Interviewer: A tryptophan stands out on the helical face of our target, an ArsR/SmtB family transcription factor from Sphingomonas.

The target sequence is: MMENELFKALADPTRRAIFEKLAGGSMNASALRDGMKISQPAMSQHLAVLRSARLVREERQGRFVNYEVDPEGLALIATWLTKYRAYWPARIDALKILLKDMEP

The starting minibinder, our first parent sequence, is: SLSPEEKEAIRREVRRVLLEGIAEAERLDDPADGFEAFVDVLERGLGISRLRALVAAAFSLVSPSRRFRELGVAELIAGAEERAQQ

Co-folded model of the target and the binder:
């Protein structure tokens, strides 16, 4: 099985958007929700999934909780991409087949 | 919201950009350079973030799983749709 916690955590577009926001700097859950049409419980659940996958971590700043990209999460993404970079020439025909299936 | 015609135009654009990215990647001898060229084409061709382009490239170009290739392509379509609504 090629799936792992990293794939599961980043399969959701909302979680990818959250991770991308945090790559620009730490922020609290309310700031993350700005411009997103999701409830506070839904945001909390997304953050829990990202935290469990070690993609984000909590940073306590006084009485406030901020979120930031976990350095371990960055290492996981880099390791994953490096693992697959050498194989794309062997995989490219599969993508070409998928693109032919997209033709009308 | 996007009409069915607009969504179909976006699918065609994503397909075209993916084919362009494949062509650029195939022109380079070093697989690592080819992968980076593929990402660059996605980022600039669709006007999406580099992180989104990287994730989509990893899923669509290098994943051995058809399910993840489909997710990679779907991510590009979603990004292009979001841009079209801005």
């Amino acid at each position: 099985m090629m799936e792992n916690e990293l794939f599961k955590a980043l399969a959701d577009p909302t979680r990818r958007a959250i991770f991308e926001k945090l790559a620009g700097g730490s922020m609290n859950a309310s700031a993350l929700r700005d411009g997103m049409k999701i409830s506070q419980p839904a945001m909390s659940q997304h953050l829990a999934v990202l935290r469990s996958a070690r993609l984000v971590r909590e940073e306590r700043q006084g009485r406030f909780v901020n979120y930031e990209v976990d350095p371990e999460g960055l290492a996981l993404i880099a390791t994953w991409l490096t693992k697959y970079r050498a194989y794309w020439p062997a995989r490219i025909d599969a993508l070409k087949i998928l693109l032919k299936d997209m033709e009308p | 919201s996007l009409s069915p015609e607009e969504k179909e135009a976006i699918r065609r654009e994503v397909r075209r950009v993916l084919l362009e990215g494949i062509a650029e990647a195939e022109r380079l001898d070093d697989p690592a350079d080819g992968f980076e060229a593929f990402v660059d084409v996605l980022e600039r061709g669709l006007g999406i973030s580099r992180l989104r382009a990287l994730v989509a490239a990893a899923f669509s170009l290098v994943s051995p799983s058809r399910r993840f290739r489909e997710l990679g392509v779907a991510e590009l379509i979603a990004g292009a749709e979001e841009r079209a609504q801005q």

Where does that tryptophan fit?

Designer: It is the target's Trp88, which meets the binder's first three helices. Nothing here is measured in a lab: every structure and outcome is a computed prediction.

Interviewer: How does the binder fare with Glu26Leu and Ser60Asp?

Designer: That variant comes out far behind in the prediction, with no reliable pose. Glu26 in helix 1 normally forms a salt bridge with the target's Lys96, and Ser60 in helix 3 grazes its Leu95. Losing the bridge or placing charge beside leucine could be responsible.

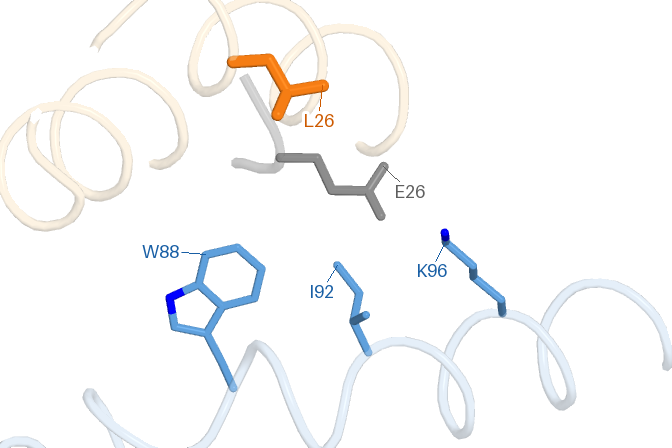
Glu26Leu overlaid on the earlier pose near Trp88, Ile92 and Lys96, with the old side chain gray, the new orange and target residues blue. Only one of the repeated predictions is pictured each time, with dashes for its possible hydrogen bonds; the discussion ignores those that don't recur across predictions.

Interviewer: What about Phe59Asp with Glu70Lys?

Designer: It comes out behind, and its placement is uncertain. Phe59 in helix 3 lies against the target's Phe7 and Trp80, and Glu70 in helix 4 against its Leu98. Aspartate seems a poor partner for aromatic rings, but the substitutions cannot be separated.

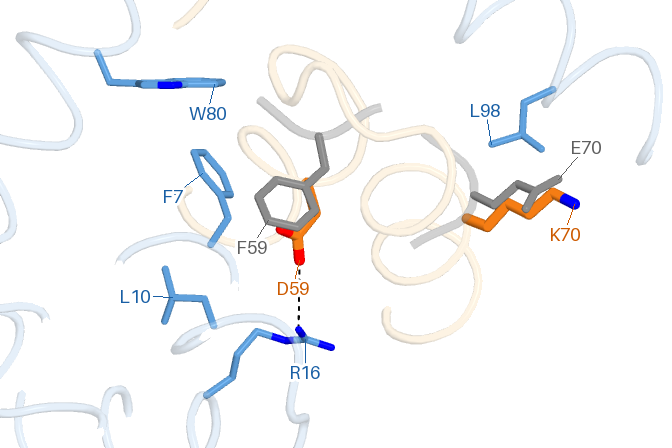
Phe59Asp and Glu70Lys with the target's Phe7, Trp80 and Leu98.

Interviewer: And Pro31Met with Arg69Lys?

Designer: Behind too, without a trustworthy pose. Pro31 in helix 2 touches the target's Pro89 and hydrogen-bonds through its backbone to Trp88, while Arg69 in helix 4 rests on the target's Ala94. Either change might disturb the fit.

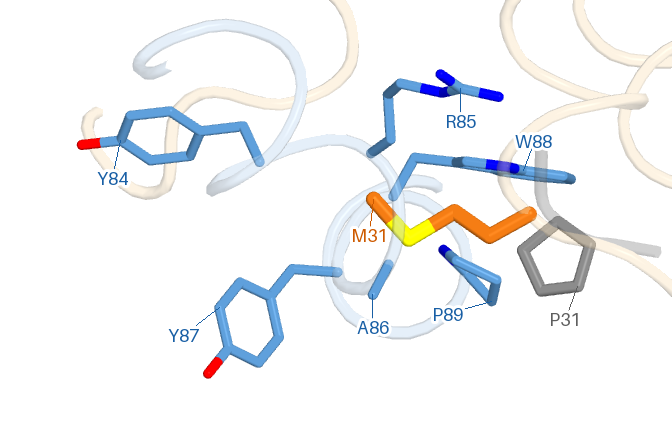
Pro31Met overlaid on the earlier pose near the target's Trp88 and Pro89.

Interviewer: What does Arg66His do?

Designer: It comes out level, so the parent sequence stays. This helix 4 position gives up its salt bridge to the target's Asp101 and merely brushes Leu98. The bridge may be dispensable, or contact changes elsewhere may compensate.

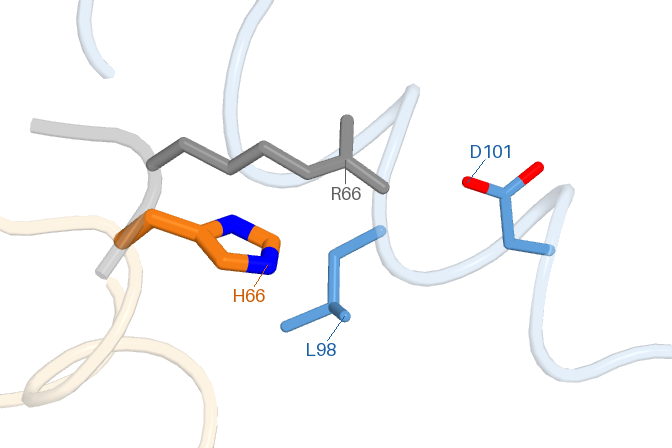
Arg66His with the target's Leu98 and Asp101.

Interviewer: How about Glu8Gln and Leu18Val, in helix 1?

Designer: The pair falls behind, with no dependable pose. Glu8 scarcely reaches the target's Pro104, whereas Leu18 sits against its Leu99. The shorter valine might leave a gap, though neither substitution is isolated.

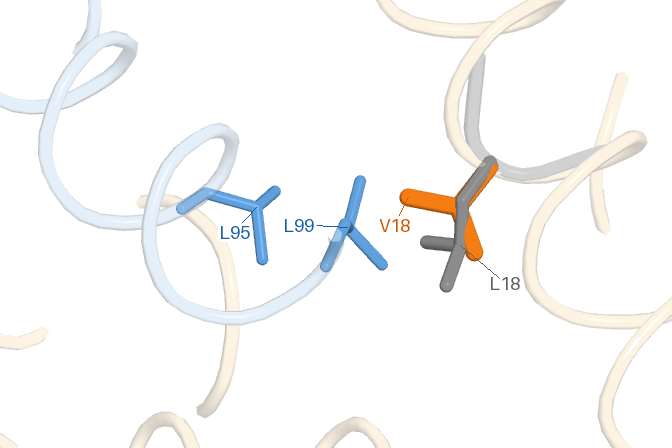
Leu18Val with the target's Leu95 and Leu99.

Interviewer: Ala32Trp together with Leu61Glu?

Designer: The prediction puts it far behind and cannot place it confidently. Ala32 in helix 2 adjoins the target's Arg85, and Leu61 in helix 3 nestles against its Trp88 and Ile92. Crowding at the former or buried charge at the latter could explain that.

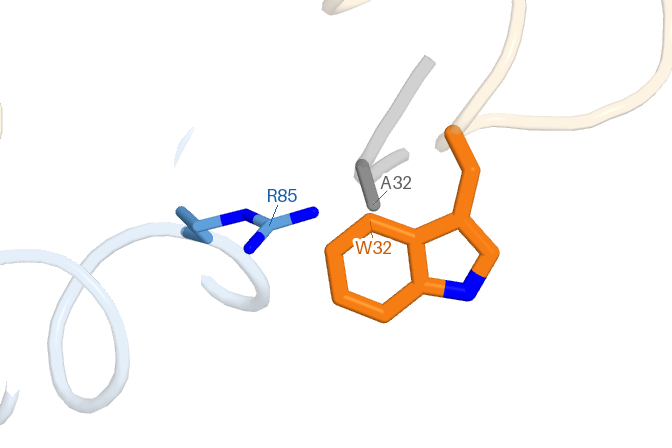
Ala32Trp overlaid on the earlier pose beside the target's Arg85.

Interviewer: What happens with Val73Trp?

Designer: It comes out behind, again with no clear pose. Valine in helix 4 meets the target's Met102, and a much larger ring probably does not fit there.

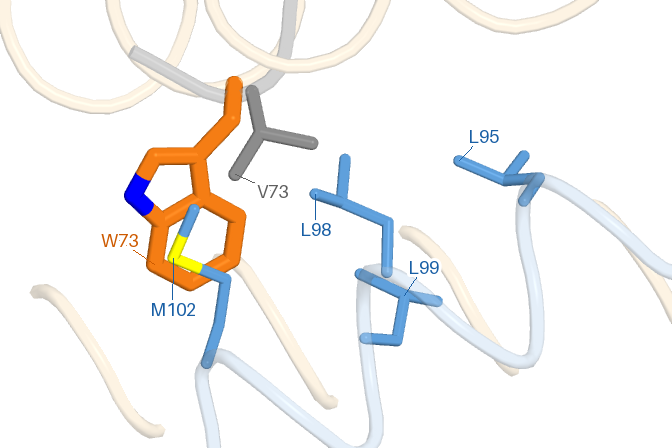
Val73Trp with the target's Leu95, Leu98, Leu99 and Met102.

Interviewer: And Glu36Leu?

Designer: This variant comes out ahead in the prediction and becomes the parent sequence. Neither side chain at this helix 2 position keeps contact with the target, so the effect looks indirect. The pose shifts: the binder's Asp30 gains a salt bridge to the target's Arg85 and its Phe35 reaches Ile77, while its Ala25 leaves Trp88.

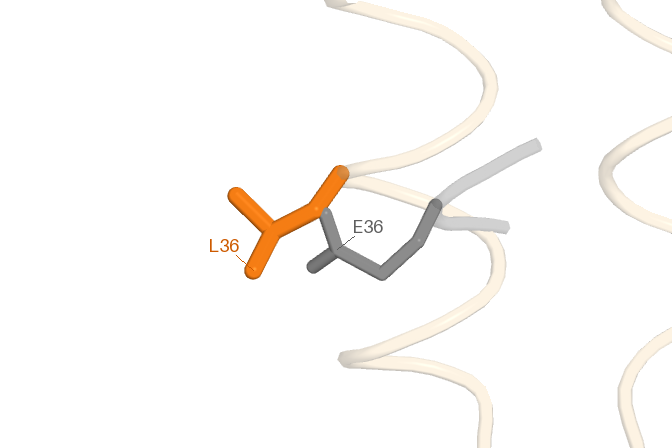
Glu36Leu, with no target residue close enough to draw.

Interviewer: What does Asp30Glu change?

Designer: It comes out level and is not kept. Either acid in this loop pairs with the target's Arg85, so the extra length seems to matter little.

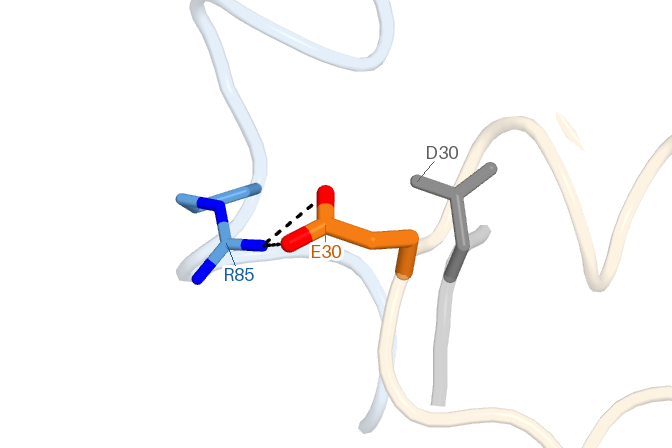
Asp30Glu with the target's Arg85.

Interviewer: How does Leu61Phe fare?

Designer: Far behind. Like leucine, the ring contacts the target's Trp88, Ile92 and Leu95, and it adds packing and a backbone hydrogen bond at Arg91. Those contacts don't explain the drop, though bulk might strain the fit, since the binder's Phe68 leaves the target's Lys8.

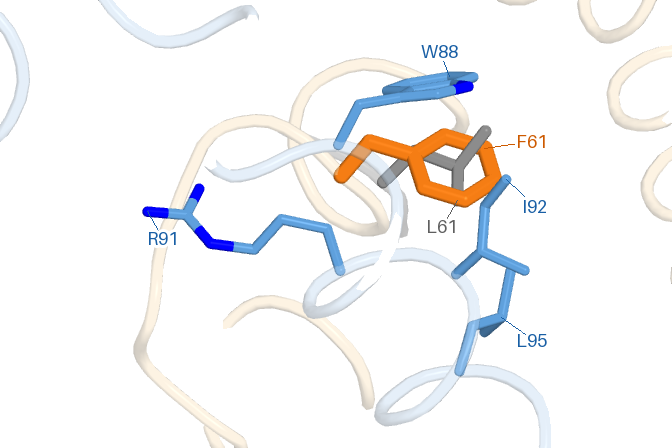
Leu61Phe among the target's Trp88, Arg91, Ile92 and Leu95.

Interviewer: And Ser63Ile, in the loop after helix 3?

Designer: It lands behind. Both residues touch the target's Phe7, but the binder's Phe35 loses the target's Ile77, and its Arg52 approaches the like-charged Arg16. A branched side chain may push the binder out of position.

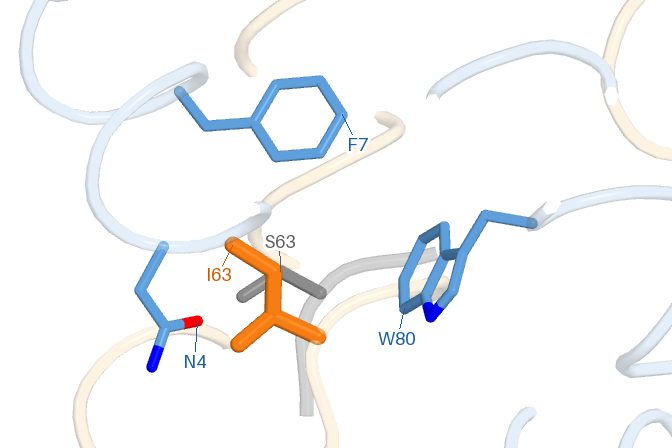
Ser63Ile with the target's Asn4, Phe7 and Trp80.

Interviewer: What about Leu71Arg and Glu75Val, in helix 4?

Designer: Together they come out far behind. Position 71 moves from the target's Ala11 to Glu20, and valine loses Glu75's salt bridge to the target's Arg16, making no lasting contact instead. Either could have unsettled this helix.

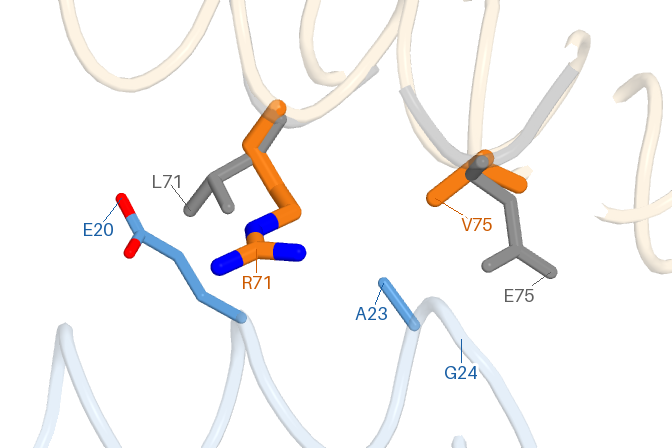
Leu71Arg and Glu75Val near the target's Glu20, Ala23 and Gly24, with the old binder overlaid on the new pose.

Interviewer: Phe38Leu?

Designer: That one trails the parent sequence. Phenylalanine in helix 2 reaches the target's Leu95, while leucine makes no stable contact, apparently being too short.

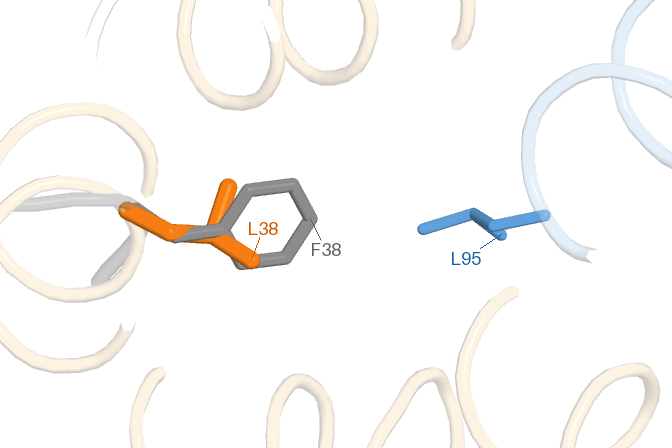
Phe38Leu with the target's Leu95.

Interviewer: What does Glu26Leu do alone?

Designer: It comes out far behind. Leucine still touches the target's Ile92 but cannot pair with Lys96, and the binder's Arg11 also loses the target's Met102. The salt bridge probably helps anchor helix 1.

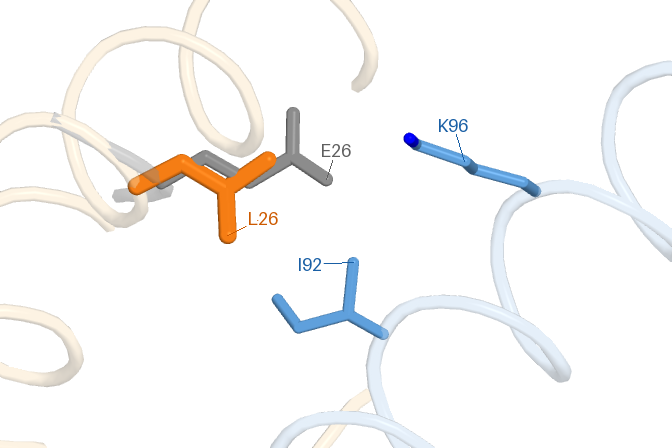
Glu26Leu with the target's Ile92 and Lys96.

Interviewer: And Ala32Glu with Glu75Leu?

Designer: The prediction places it behind. Alanine skims the target's Leu81, and glutamate adds only a glancing touch on Arg85. Leu75 rests on the target's Glu20 in place of the bridge to Arg16. Both variants that break this bridge fall behind, though each carries another substitution.

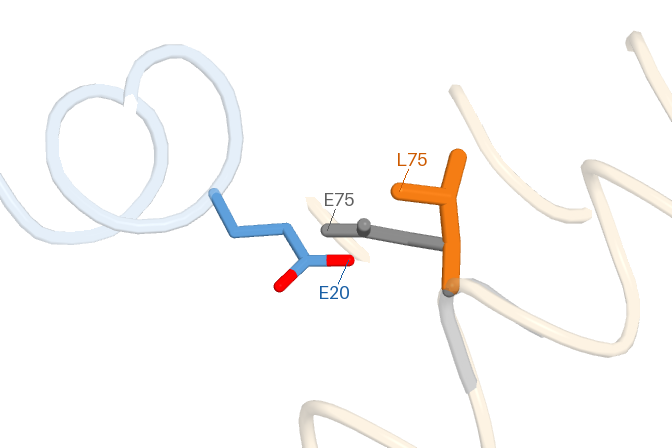
Glu75Leu near the target's Glu20, with the old binder overlaid on the new pose.

Interviewer: How about Asp30Glu with Ser60Leu?

Designer: It comes out ahead, and both are carried forward. Glu30 keeps the bridge to the target's Arg85, and Leu60 offers the target's Leu95 more nonpolar surface than serine does. The binder's Phe35 also gains Trp88 on the target. Since Asp30Glu alone is level, leucine is the likelier cause.

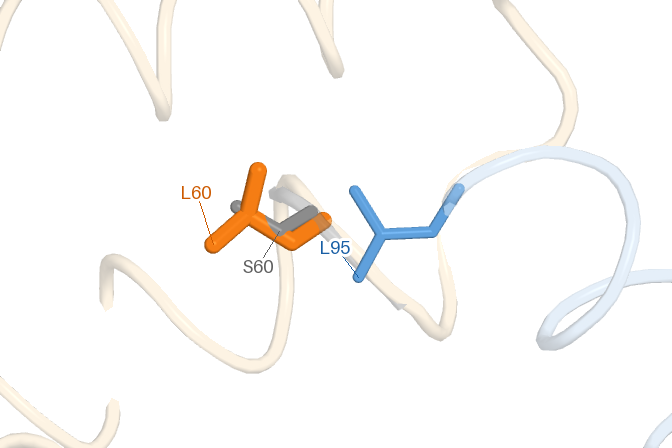
Ser60Leu with the target's Leu95.

Interviewer: And Leu54Tyr with Glu82Arg?

Designer: This pair moves ahead and is kept. In helix 3, leucine only grazes the target's Leu74 and Ile77, whereas tyrosine settles against both. Position 82 in helix 4 has no persistent target contact either way. Better filling by the ring is plausible, but a contribution from the charge reversal cannot be excluded.

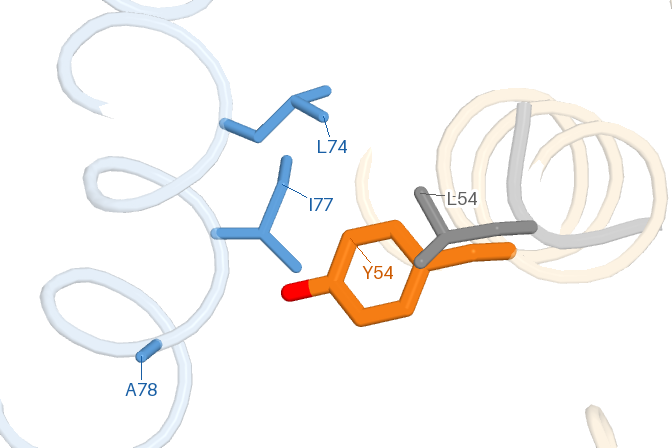
Leu54Tyr with the target's Leu74, Ile77 and Ala78.

Interviewer: Which design is best overall?

Designer: The one combining Asp30Glu, Glu36Leu, Leu54Tyr, Ser60Leu and Glu82Arg. It comes out far ahead of the start, with a confidently predicted interface.

Its sequence is: SLSPEEKEAIRREVRRVLLEGIAEAERLDEPADGFLAFVDVLERGLGISRLRAYVAAAFLLVSPSRRFRELGVAELIAGAERRAQQ

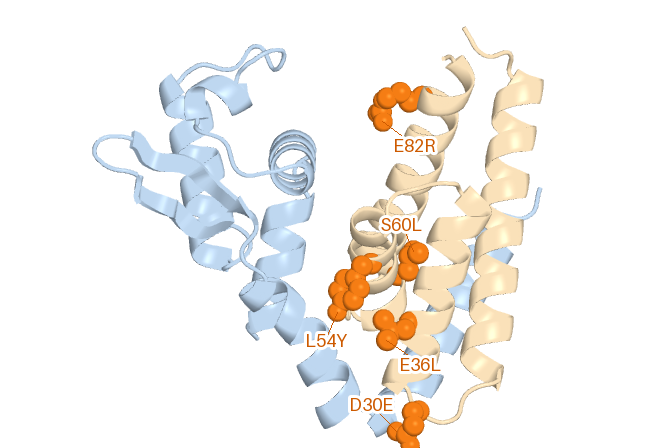
The final complex, with the target pale blue, the binder pale orange and side chains differing from the start as orange spheres.

Interviewer: So what does this target want from a binder?

Designer: The predictions favor nonpolar side chains sized to each patch. The target's Trp88, Ile92 and Leu95 suit leucine at binder position 61, and Leu95 also suits the binder's Phe38 and Leu60. At the target's Leu99 and Met102, the binder keeps Leu18 and a compact Val73. Its Phe59 covers the target's Phe7, and its Tyr54 covers Leu74 and Ile77, although support for positions 18, 54 and 59 comes only from paired substitutions.

Around that core, they favor binder acids facing the target's basic residues: most clearly Glu26 at Lys96, more tentatively Glu75 at Arg16, and either acid at position 30 facing Arg85. Leucine is preferred to glutamate at binder position 36, despite making no lasting contact.

They disfavor extra bulk at binder positions 61, 63 and 73, a shorter side chain at 38, losing the acid at 26 and, less certainly, putting acids into the nonpolar stretch from 59 to 61.